# Fitting a minibinder to a DUF4440 protein

Let's begin with a phenylalanine on one of the target's helices, an aromatic ring around which our binder gathers the start of its chain. The target is a DUF4440 domain-containing protein from Gammaproteobacteria, and the binder has 92 residues. Every structure and binding effect here is computed, and none is measured.

The target: MSTENQIIELEKSLLTFDVRHSEAELRKRIAPNFKEIGASGAYFGLENILERLPTEQTWSAIVQDFEFTQHSEEICQLVFRVFIKGSDTDEGTYSLRSSLWQMFDGEWKVIFHQGTKVEPFKLAP

Our starting binder: QVFNVATRAQKKILLKNQRRHLLKLAKKYGPDSDEGKAAKKMAKKIAKVLEAADEVEDEGEEEINKIMDAASQEAWKLISKLRGLGMPPADV

This is the structural model for those sequences.
Amino acid sequence: MSTENQIIELEKSLLTFDVRHSEAELRKRIAPNFKEIGASGAYFGLENILERLPTEQTWSAIVQDFEFTQHSEEICQLVFRVFIKGSDTDEGTYSLRSSLWQMFDGEWKVIFHQGTKVEPFKLAP
Amino acid sequence: QVFNVATRAQKKILLKNQRRHLLKLAKKYGPDSDEGKAAKKMAKKIAKVLEAADEVEDEGEEEINKIMDAASQEAWKLISKLRGLGMPPADV
Repeated sequence: MSTENQIIELEKSLLTFDVRHSEAELRKRIAPNFKEIGASGAYFGLENILERLPTEQTWSAIVQDFEFTQHSEEICQLVFRVFIKGSDTDEGTYSLRSSLWQMFDGEWKVIFHQGTKVEPFKLAP
Repeated sequence: QVFNVATRAQKKILLKNQRRHLLKLAKKYGPDSDEGKAAKKMAKKIAKVLEAADEVEDEGEEEINKIMDAASQEAWKLISKLRGLGMPPADV
């Protein structure tokens, strides 16, 4: 599996129910020094994620248009589009996302994520 | 690809996580506070829902799923209120 595909699959896994609702799975993927600027404007790290995500109500998302950059042997970046919807009657939220992934002792962990709300874009089938 | 849609087994996991967190909040606020009492009451409600879910056969699956969804939504609203968390699905 290419590094690009490996990082994309790791990013996608953070959107899955099993990962988001498990502290152990989150700790495997998220670095201790992780920071996020959320699409909501919230600024937080790993401790807040571990407290919040396991109790979070479900939602649905479409993830698309991944752009991969490998900056070094140990640093990768993804930029991608996310549409998130809480219910069938919700119009949803469109965002651009950026993530930095770093190698720690043979394991890739995300060290930074930022989401920015944007105007609607065409959803992938 | 559509993500974060829960199966019945996953709905149980969510409820268990929420109950554990509500018990932490109840302890944090203390037994005499309105917040602590509310968290404890919701934790007890979740426990009853989980017990009922363990007893339901295939014919009751749709009804128990609705009950679990209602409980988890109620729990999430209370947790968000007590922690000062927003409820934006867009973060992480």

That ring is the target's Phe17. Our first and third helices meet the target around its Thr55, and our tail reaches its Arg20 and Glu36. We compare each mutant with the parent sequence, meaning the best design so far.

## F3H, N4Q, S72D and P89D

Our Phe3 packs against the target's Lys12, Leu15, Thr16 and Val63. Our Asn4 touches its Trp59, Ser72 hydrogen-bonds to its Gln57, and Pro89 has no steady partner.

As modelled, this mutant looks like a far worse binder than the parent. No reliable pose emerges, though histidine may be too polar for that largely greasy patch.

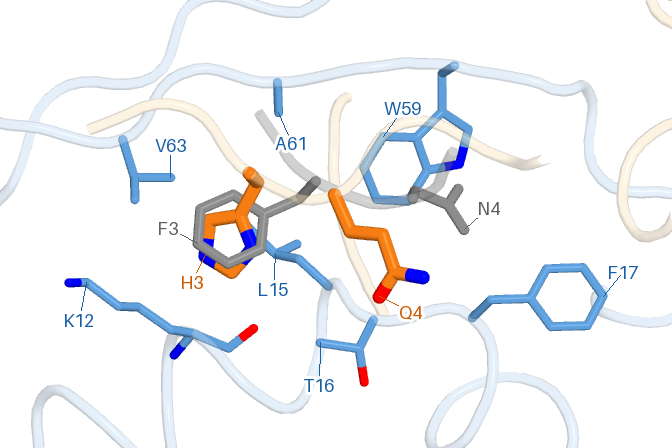
F3H and N4Q near the target's Leu15, Trp59 and Val63, with old side chains gray, new ones orange and target residues blue. Here and below, any dashes link polar atoms that lie close in one sampled model; the discussion ignores those that don't recur across predictions.

## Q1E, A6S, Q10M and D91N

Our Gln1 grazes the target's Lys12, Ala6 and Gln10 flank its Phe17, and Gln10 hydrogen-bonds to its Asp18. Our Asp91 bonds to the target's Arg20, Ala39 and Ser40.

Binding is expected to be weaker here. Glu1 gains a salt bridge to the target's Lys12, but Ser6 loosens from the ring, Met10 loses the Asp18 bond, and Asn91 leaves Ala39 and Ser40. Those losses probably outweigh the gain.

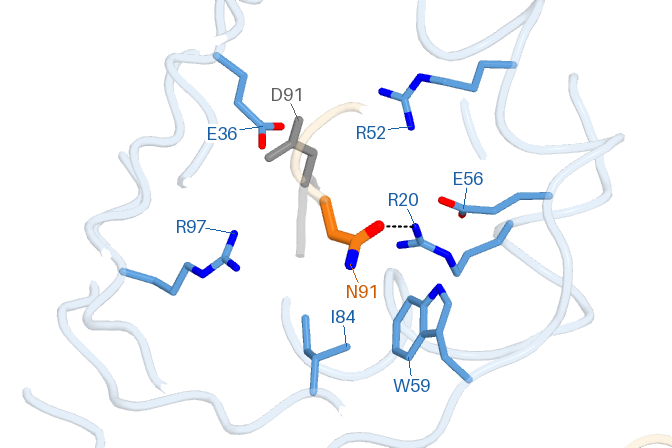
D91N near the target's Arg20, Glu36 and Arg97.

## K11R, A90G, D91E and V92N

Our Lys11 has no steady partner, and Ala90 skims the target's Ile84 and Arg97. Our Asp91 holds the target's Ala39 and Ser40, while Val92 packs on its Glu36, Phe44 and Ile49.

This mutant is predicted to bind more favorably, and it becomes the parent. Asn92 trades greasy contacts for side-chain hydrogen bonds to the target's Arg20 and Glu36 and a backbone bond to Arg52. Gly90's backbone bonds to the target's Glu56, Glu91 keeps the old hydrogen bonds, and Arg11 stays free. A polar tail plausibly suits this charged pocket, though no replacement is isolated.

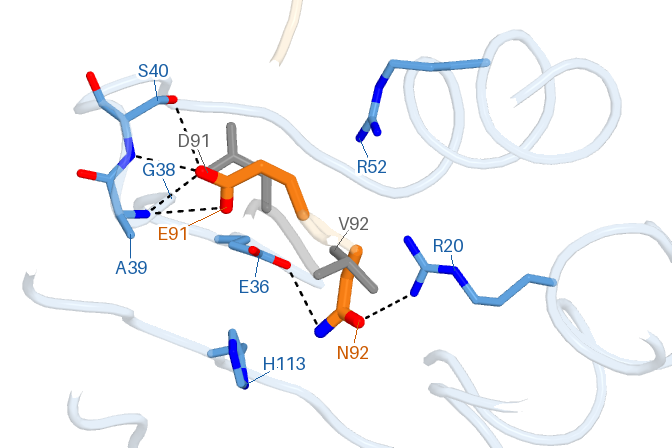
D91E and V92N among the target's Arg20, Glu36, Ser40 and Arg52.

## Q1Y and Q10T

Our Gln1 now hydrogen-bonds to the target's Lys12 and the backbone of Val63. Our Gln10 still meets its Phe17 and Asp18.

The predicted effect is much weaker binding. Both new residues keep some packing but lose the hydrogen bonds. Threonine is probably too short to reach the target's Asp18.

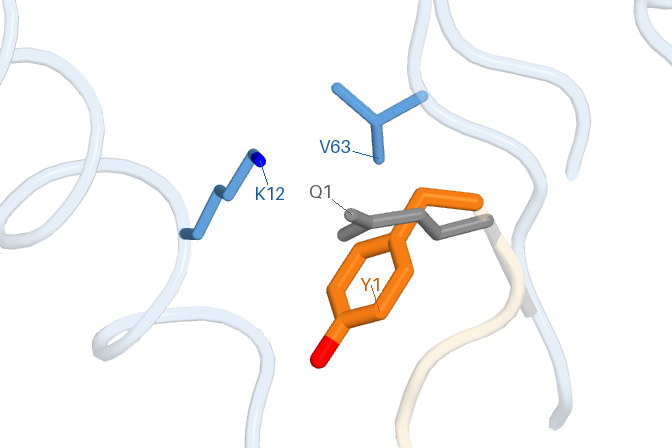
Q1Y beside the target's Lys12 and Val63.

## A6R, I13L, Q18Y and R83A

Our Ala6 packs on the target's Phe17, which Ile13 only brushes. Our Gln18 bonds to the backbone of its Thr55, and Arg83 to its Glu51 and Thr55.

With these replacements, the predicted complex seems far more loosely bound. There is no trustworthy pose, but crowding by arginine and tyrosine, or the loss of Arg83's bonds, could be responsible.

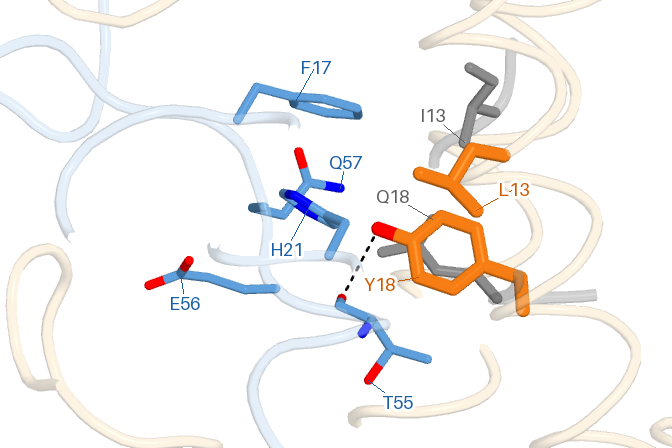
Q18Y and I13L near the target's Phe17 and Thr55.

## F3Y and Q18D

Our Phe3 sits against the target's Lys12, Leu15 and Val63, and Gln18 holds its Thr55.

The modelled mutant looks like a much poorer binder, and its placement is uncertain. Tyrosine brings a hydroxyl to a greasy patch, while aspartate is shorter than glutamine and cannot donate its hydrogen bond. Either could matter.

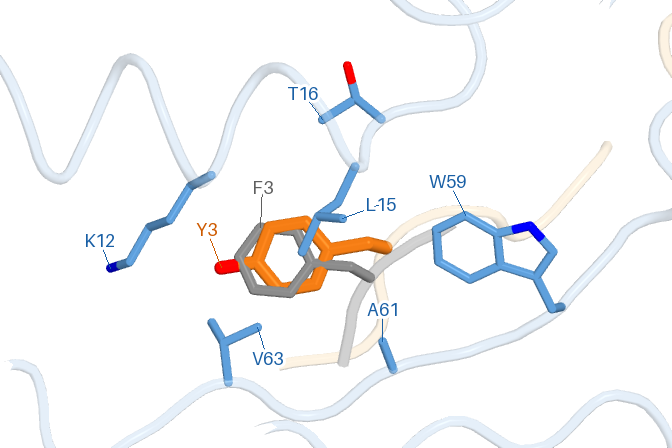
F3Y near the target's Lys12, Leu15 and Val63.

## F3L, G90S, E91D and N92V

Alongside Phe3, we change the tail, where our Gly90 bonds to the target's Glu56, Glu91 to its Arg20, Ala39 and Ser40, and Asn92 to its Arg20, Glu36 and Arg52.

Binding is expected to be far weaker. Leu3 keeps the target's Leu15 and Val63 but loses Lys12, and Ser90 swaps Glu56 for Arg97. Back at their starting identities, positions 91 and 92 regain packing but shed hydrogen bonds, apparently a poor trade.

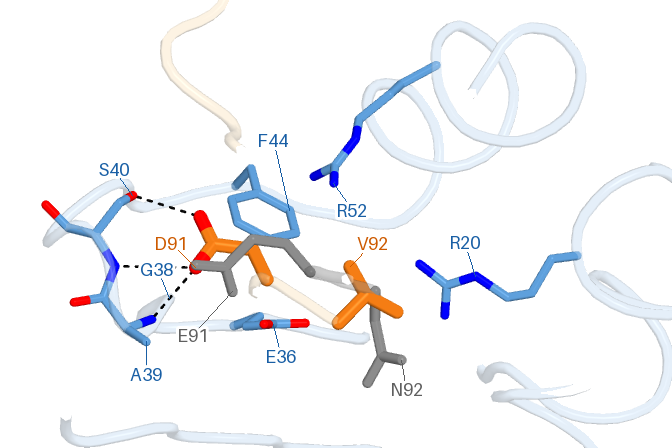
E91D and N92V among the target's Arg20, Glu36, Phe44 and Arg52.

## F3W, Q10W, Q18M and I79H

Our Phe3 covers the target's Leu15 and Val63, Gln10 bonds to its Asp18, and Gln18 and Ile79 meet its Thr55.

In the computed complex, this mutant binds far less favorably. Trp3 slips off the patch, perhaps because it is too large. Trp10, Met18 and His79 still pack, but both glutamines' hydrogen bonds are gone.

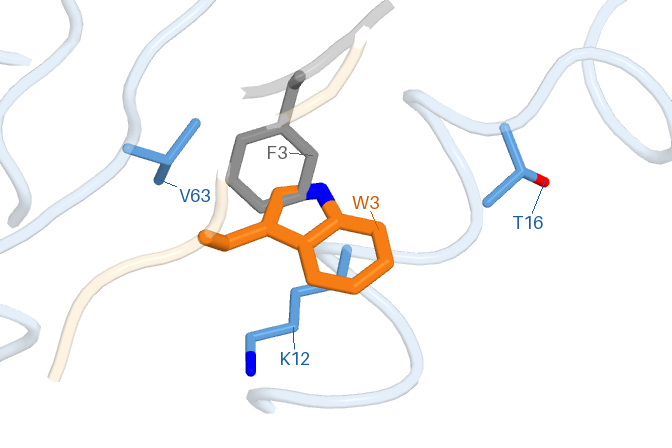
F3W near the target's Lys12, Thr16 and Val63, with the old binder laid onto the new pose.

## Q10M, Q18A, Q73D and P89A

Our Gln10 and Gln18 bond to the target's Asp18 and Thr55. Our Gln73 and Pro89 lean on its Gln57, with Pro89 also touching Trp59.

Predicted binding gets much weaker. No dependable pose is available, but neither methionine nor alanine can supply the glutamines' side-chain hydrogen bonds.

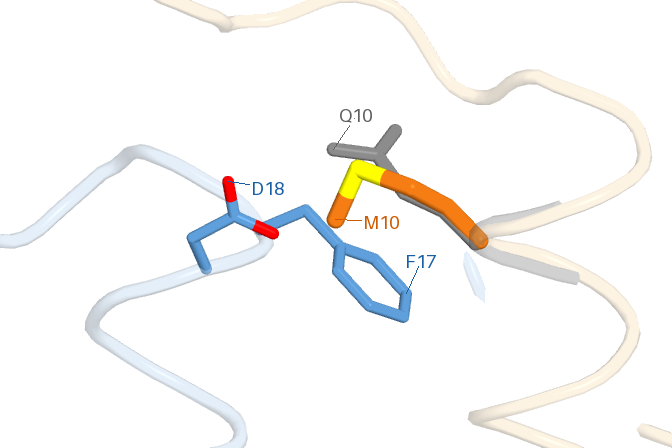
Q10M near the target's Phe17 and Asp18, with the mutant laid onto the parent's pose.

## I13T and N17A

On our first helix, Ile13 brushes the target's Phe17, and Asn17 hydrogen-bonds to the backbone of its Pro54.

The modelled complex seems more tightly bound, so we carry both forward. Thr13 has no steady partner and Ala17 only grazes the target's Thr55. Our Asp69 gains a bond to the target's Thr58, while Gln1 and Asn4 each lose one. Smaller side chains may let the helices settle, but the contacts don't clearly explain the gain.

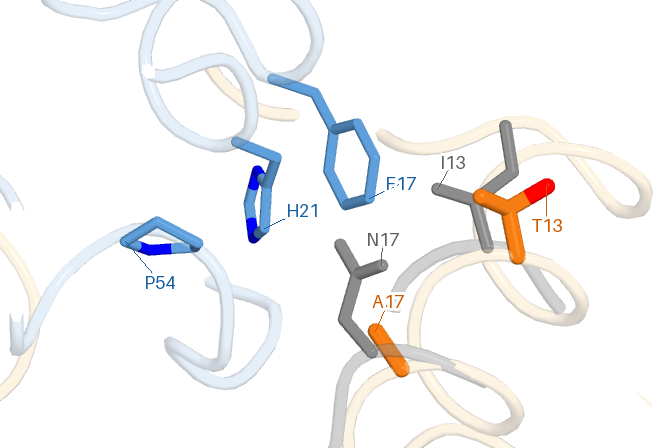
N17A and I13T near the target's Phe17, His21 and Pro54.

## Q1N, N4L, Q73M and L85A

Our Gln1 skims the target around Val63, Asn4 packs on its Phe17 and Trp59, Gln73 on its Gln57, and Leu85 on its Glu51 and Arg52.

As modelled, this looks like a worse binder. Asn1 remains marginal, Leu4 adds the target's Thr16, and Met73 keeps Gln57. Ala85 loses its contacts, which is the most visible cost.

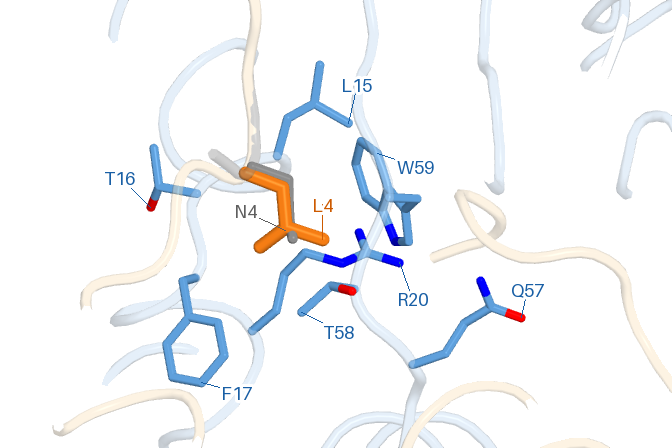
N4L near the target's Thr16, Phe17 and Trp59.

## K12M, E55K, S72A and G86S

Our Ser72 lightly touches the target's Gln57 and Thr58. Our Lys12, Glu55 and Gly86 have no steady partners.

Binding is expected to be stronger, and this becomes the parent. The new residues hardly meet the target, though our Asp69 now packs on its Thr58. Alanine may steady the third helix, but the contacts leave the gain largely unexplained.

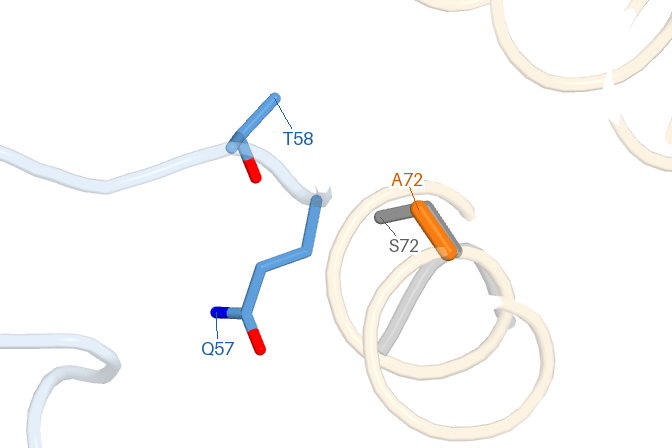
S72A beside the target's Gln57 and Thr58.

## Q1N, F3K, P89R and N92Q

Our Gln1 and Phe3 hold the target's Lys12 and Val63, Pro89 rests on its Gln57 and Trp59, and Asn92 links its Arg20, Glu36 and Arg52.

In simulations, the computed binding is far less favorable. Asn1 shifts and Lys3 leaves the greasy patch. Arg89 turns to the target's Thr93, and the longer Gln92 to its Glu11 and His113. The new bonds apparently cannot replace the old anchors.

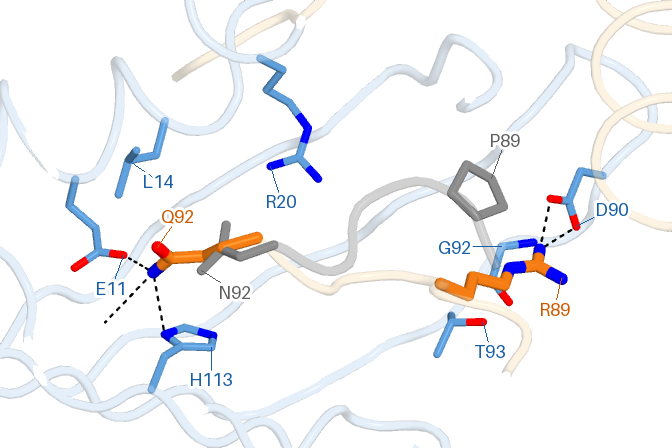
N92Q and P89R near the target's Glu11, Arg20, Thr93 and His113.

## A72K and L85I

Our Ala72 grazes the target's Gln57, and Leu85 packs on its Glu51.

The predicted effect is much weaker binding, with no convincing pose. Lysine may crowd the interface, or isoleucine's branch near the backbone may distort our loop.

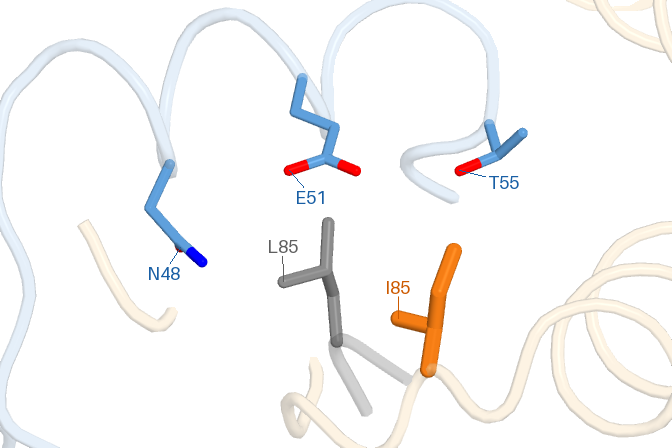
L85I near the target's Asn48, Glu51 and Thr55.

## V2A, Q18Y, D69E and L85I

Our Val2 skims the target's Ser60 and Ala61. Our Gln18, Asp69 and Leu85 meet its Thr55, Thr58 and Glu51, respectively.

The predicted complex seems far looser, and its pose is unresolved. Q18Y and L85I have each appeared in a poor mutant before, so both are suspects.

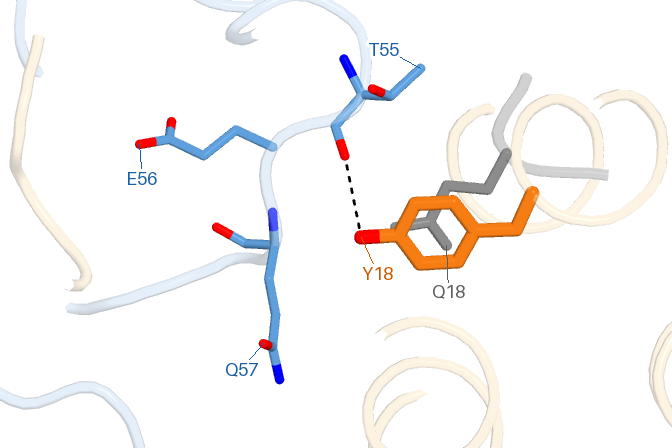
Q18Y near the target's Thr55, Glu56 and Gln57.

## R11I, D69N, L85G and G90L

Our Arg11 brushes the target's Thr58, which Asp69 bonds to. Our Leu85 touches its Glu51, and Gly90 bonds to its Glu56.

The modelled mutant looks like a far worse binder. Ile11 stays marginal and Asn69 keeps the bond, but Gly85 loses contact. Leu90 moves to the target's Trp59 and Ile84, while our Met87 and Pro89 lose packing, suggesting a displaced tail.

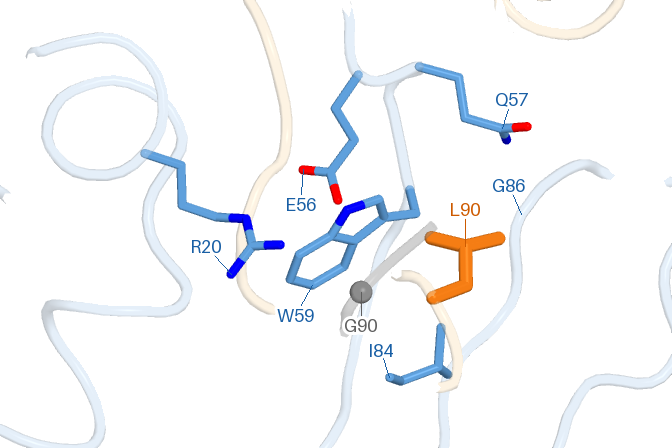
G90L near the target's Glu56, Trp59 and Ile84.

## V2L, F3W, Q18D and E91Q

Our Val2 skims the target's Ala61, Phe3 covers its Leu15 and Val63, Gln18 holds its Thr55, and Glu91 bonds to its Ala39 and Ser40.

Binding is expected to be much weaker. Without a credible pose, we cannot separate the tail change from the already doubtful F3W and Q18D.

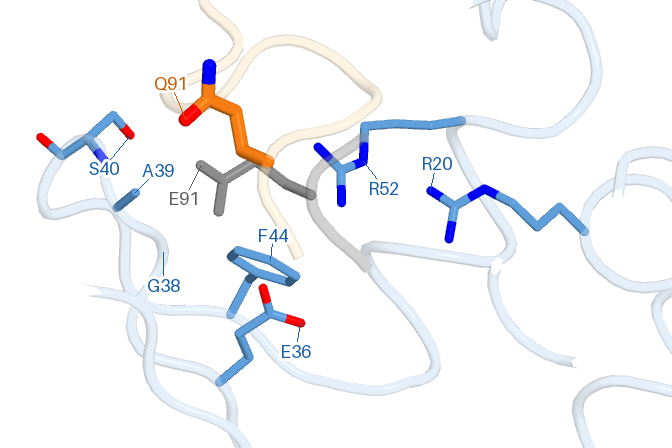
E91Q near the target's Arg20, Glu36, Ala39 and Ser40.

## H21D and N92D

Our His21 packs on the target's Thr55, and Asn92 bonds to both its positive Arg20 and its negative Glu36.

This mutant is computed to bind far less favorably. Asp21 keeps its contact, and Asp92 even forms salt bridges with the target's Arg20 and Arg52. But it loses the side-chain bond to Glu36 and sits near the negative Glu56, while our Glu91 lets go of Arg20. This mixed pocket may prefer a neutral amide, though H21D could contribute.

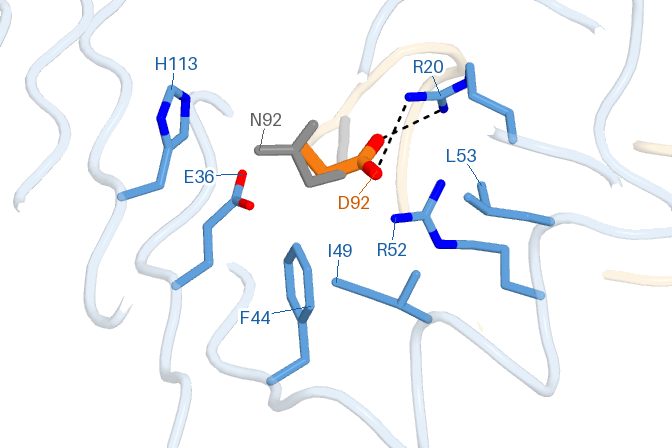
N92D among the target's Arg20, Glu36, Phe44 and Arg52.

## Q1E, W76M, G90F and E91L

Our Gln1 bonds to the target's Lys12, and Trp76 spans its Arg52, Thr55, Glu56 and Gln57. Our Gly90 and Glu91 hydrogen-bond along the tail's pocket.

Predicted binding becomes far weaker, and no firm pose results. Methionine lacks tryptophan's broad face, and bulky, greasy residues probably fit the polar pocket badly.

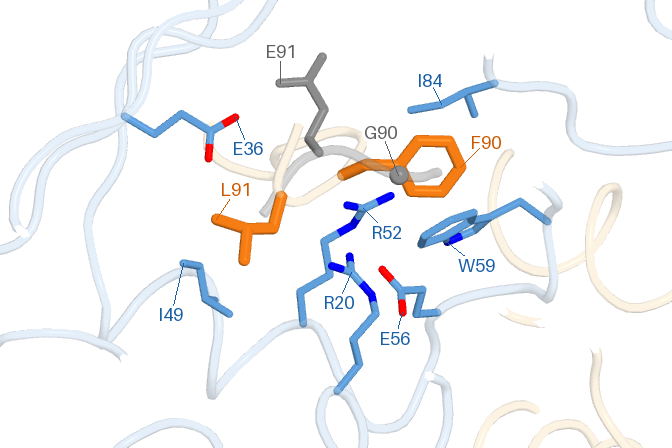
E91L and G90F near the target's Arg20, Glu36, Glu56 and Trp59.

## What this target wants

The best design carries K11R, K12M, I13T, N17A, E55K, S72A, G86S, A90G, D91E and V92N. It has a confident modelled interface and is predicted to bind far better than the start.

Its sequence: QVFNVATRAQRMTLLKAQRRHLLKLAKKYGPDSDEGKAAKKMAKKIAKVLEAADKVEDEGEEEINKIMDAAAQEAWKLISKLRGLSMPPGEN

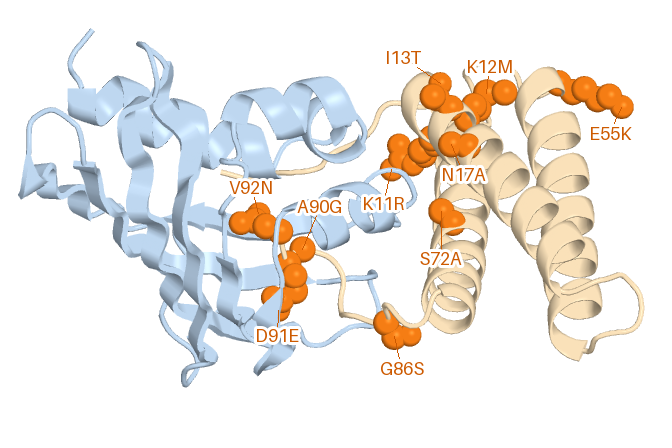
The final complex, with the target pale blue, the binder pale orange and side chains that differ from the start as orange spheres.

Because replacements came in groups, the lessons for individual positions are inferences. The predictions favor phenylalanine at binder position 3 for the target's Leu15 and Val63, and glutamines at 10 and 18 to hydrogen-bond with its Asp18 and Thr55. The favored designs also keep a small Ala6 against the target's Phe17, a broad Trp76 across its Thr55 loop, and Leu85 on its Glu51. Small residues do well at binder positions 13, 17 and 72.

In our tail, the predictions favor glycine at 90, glutamate at 91 to bond with the target's Ala39 and Ser40, and a short, neutral asparagine at 92 between its Arg20 and Glu36. They argue against bulk at 90, a charged or longer side chain at 92, and giving up the interface's existing hydrogen bonds for greasy contact alone.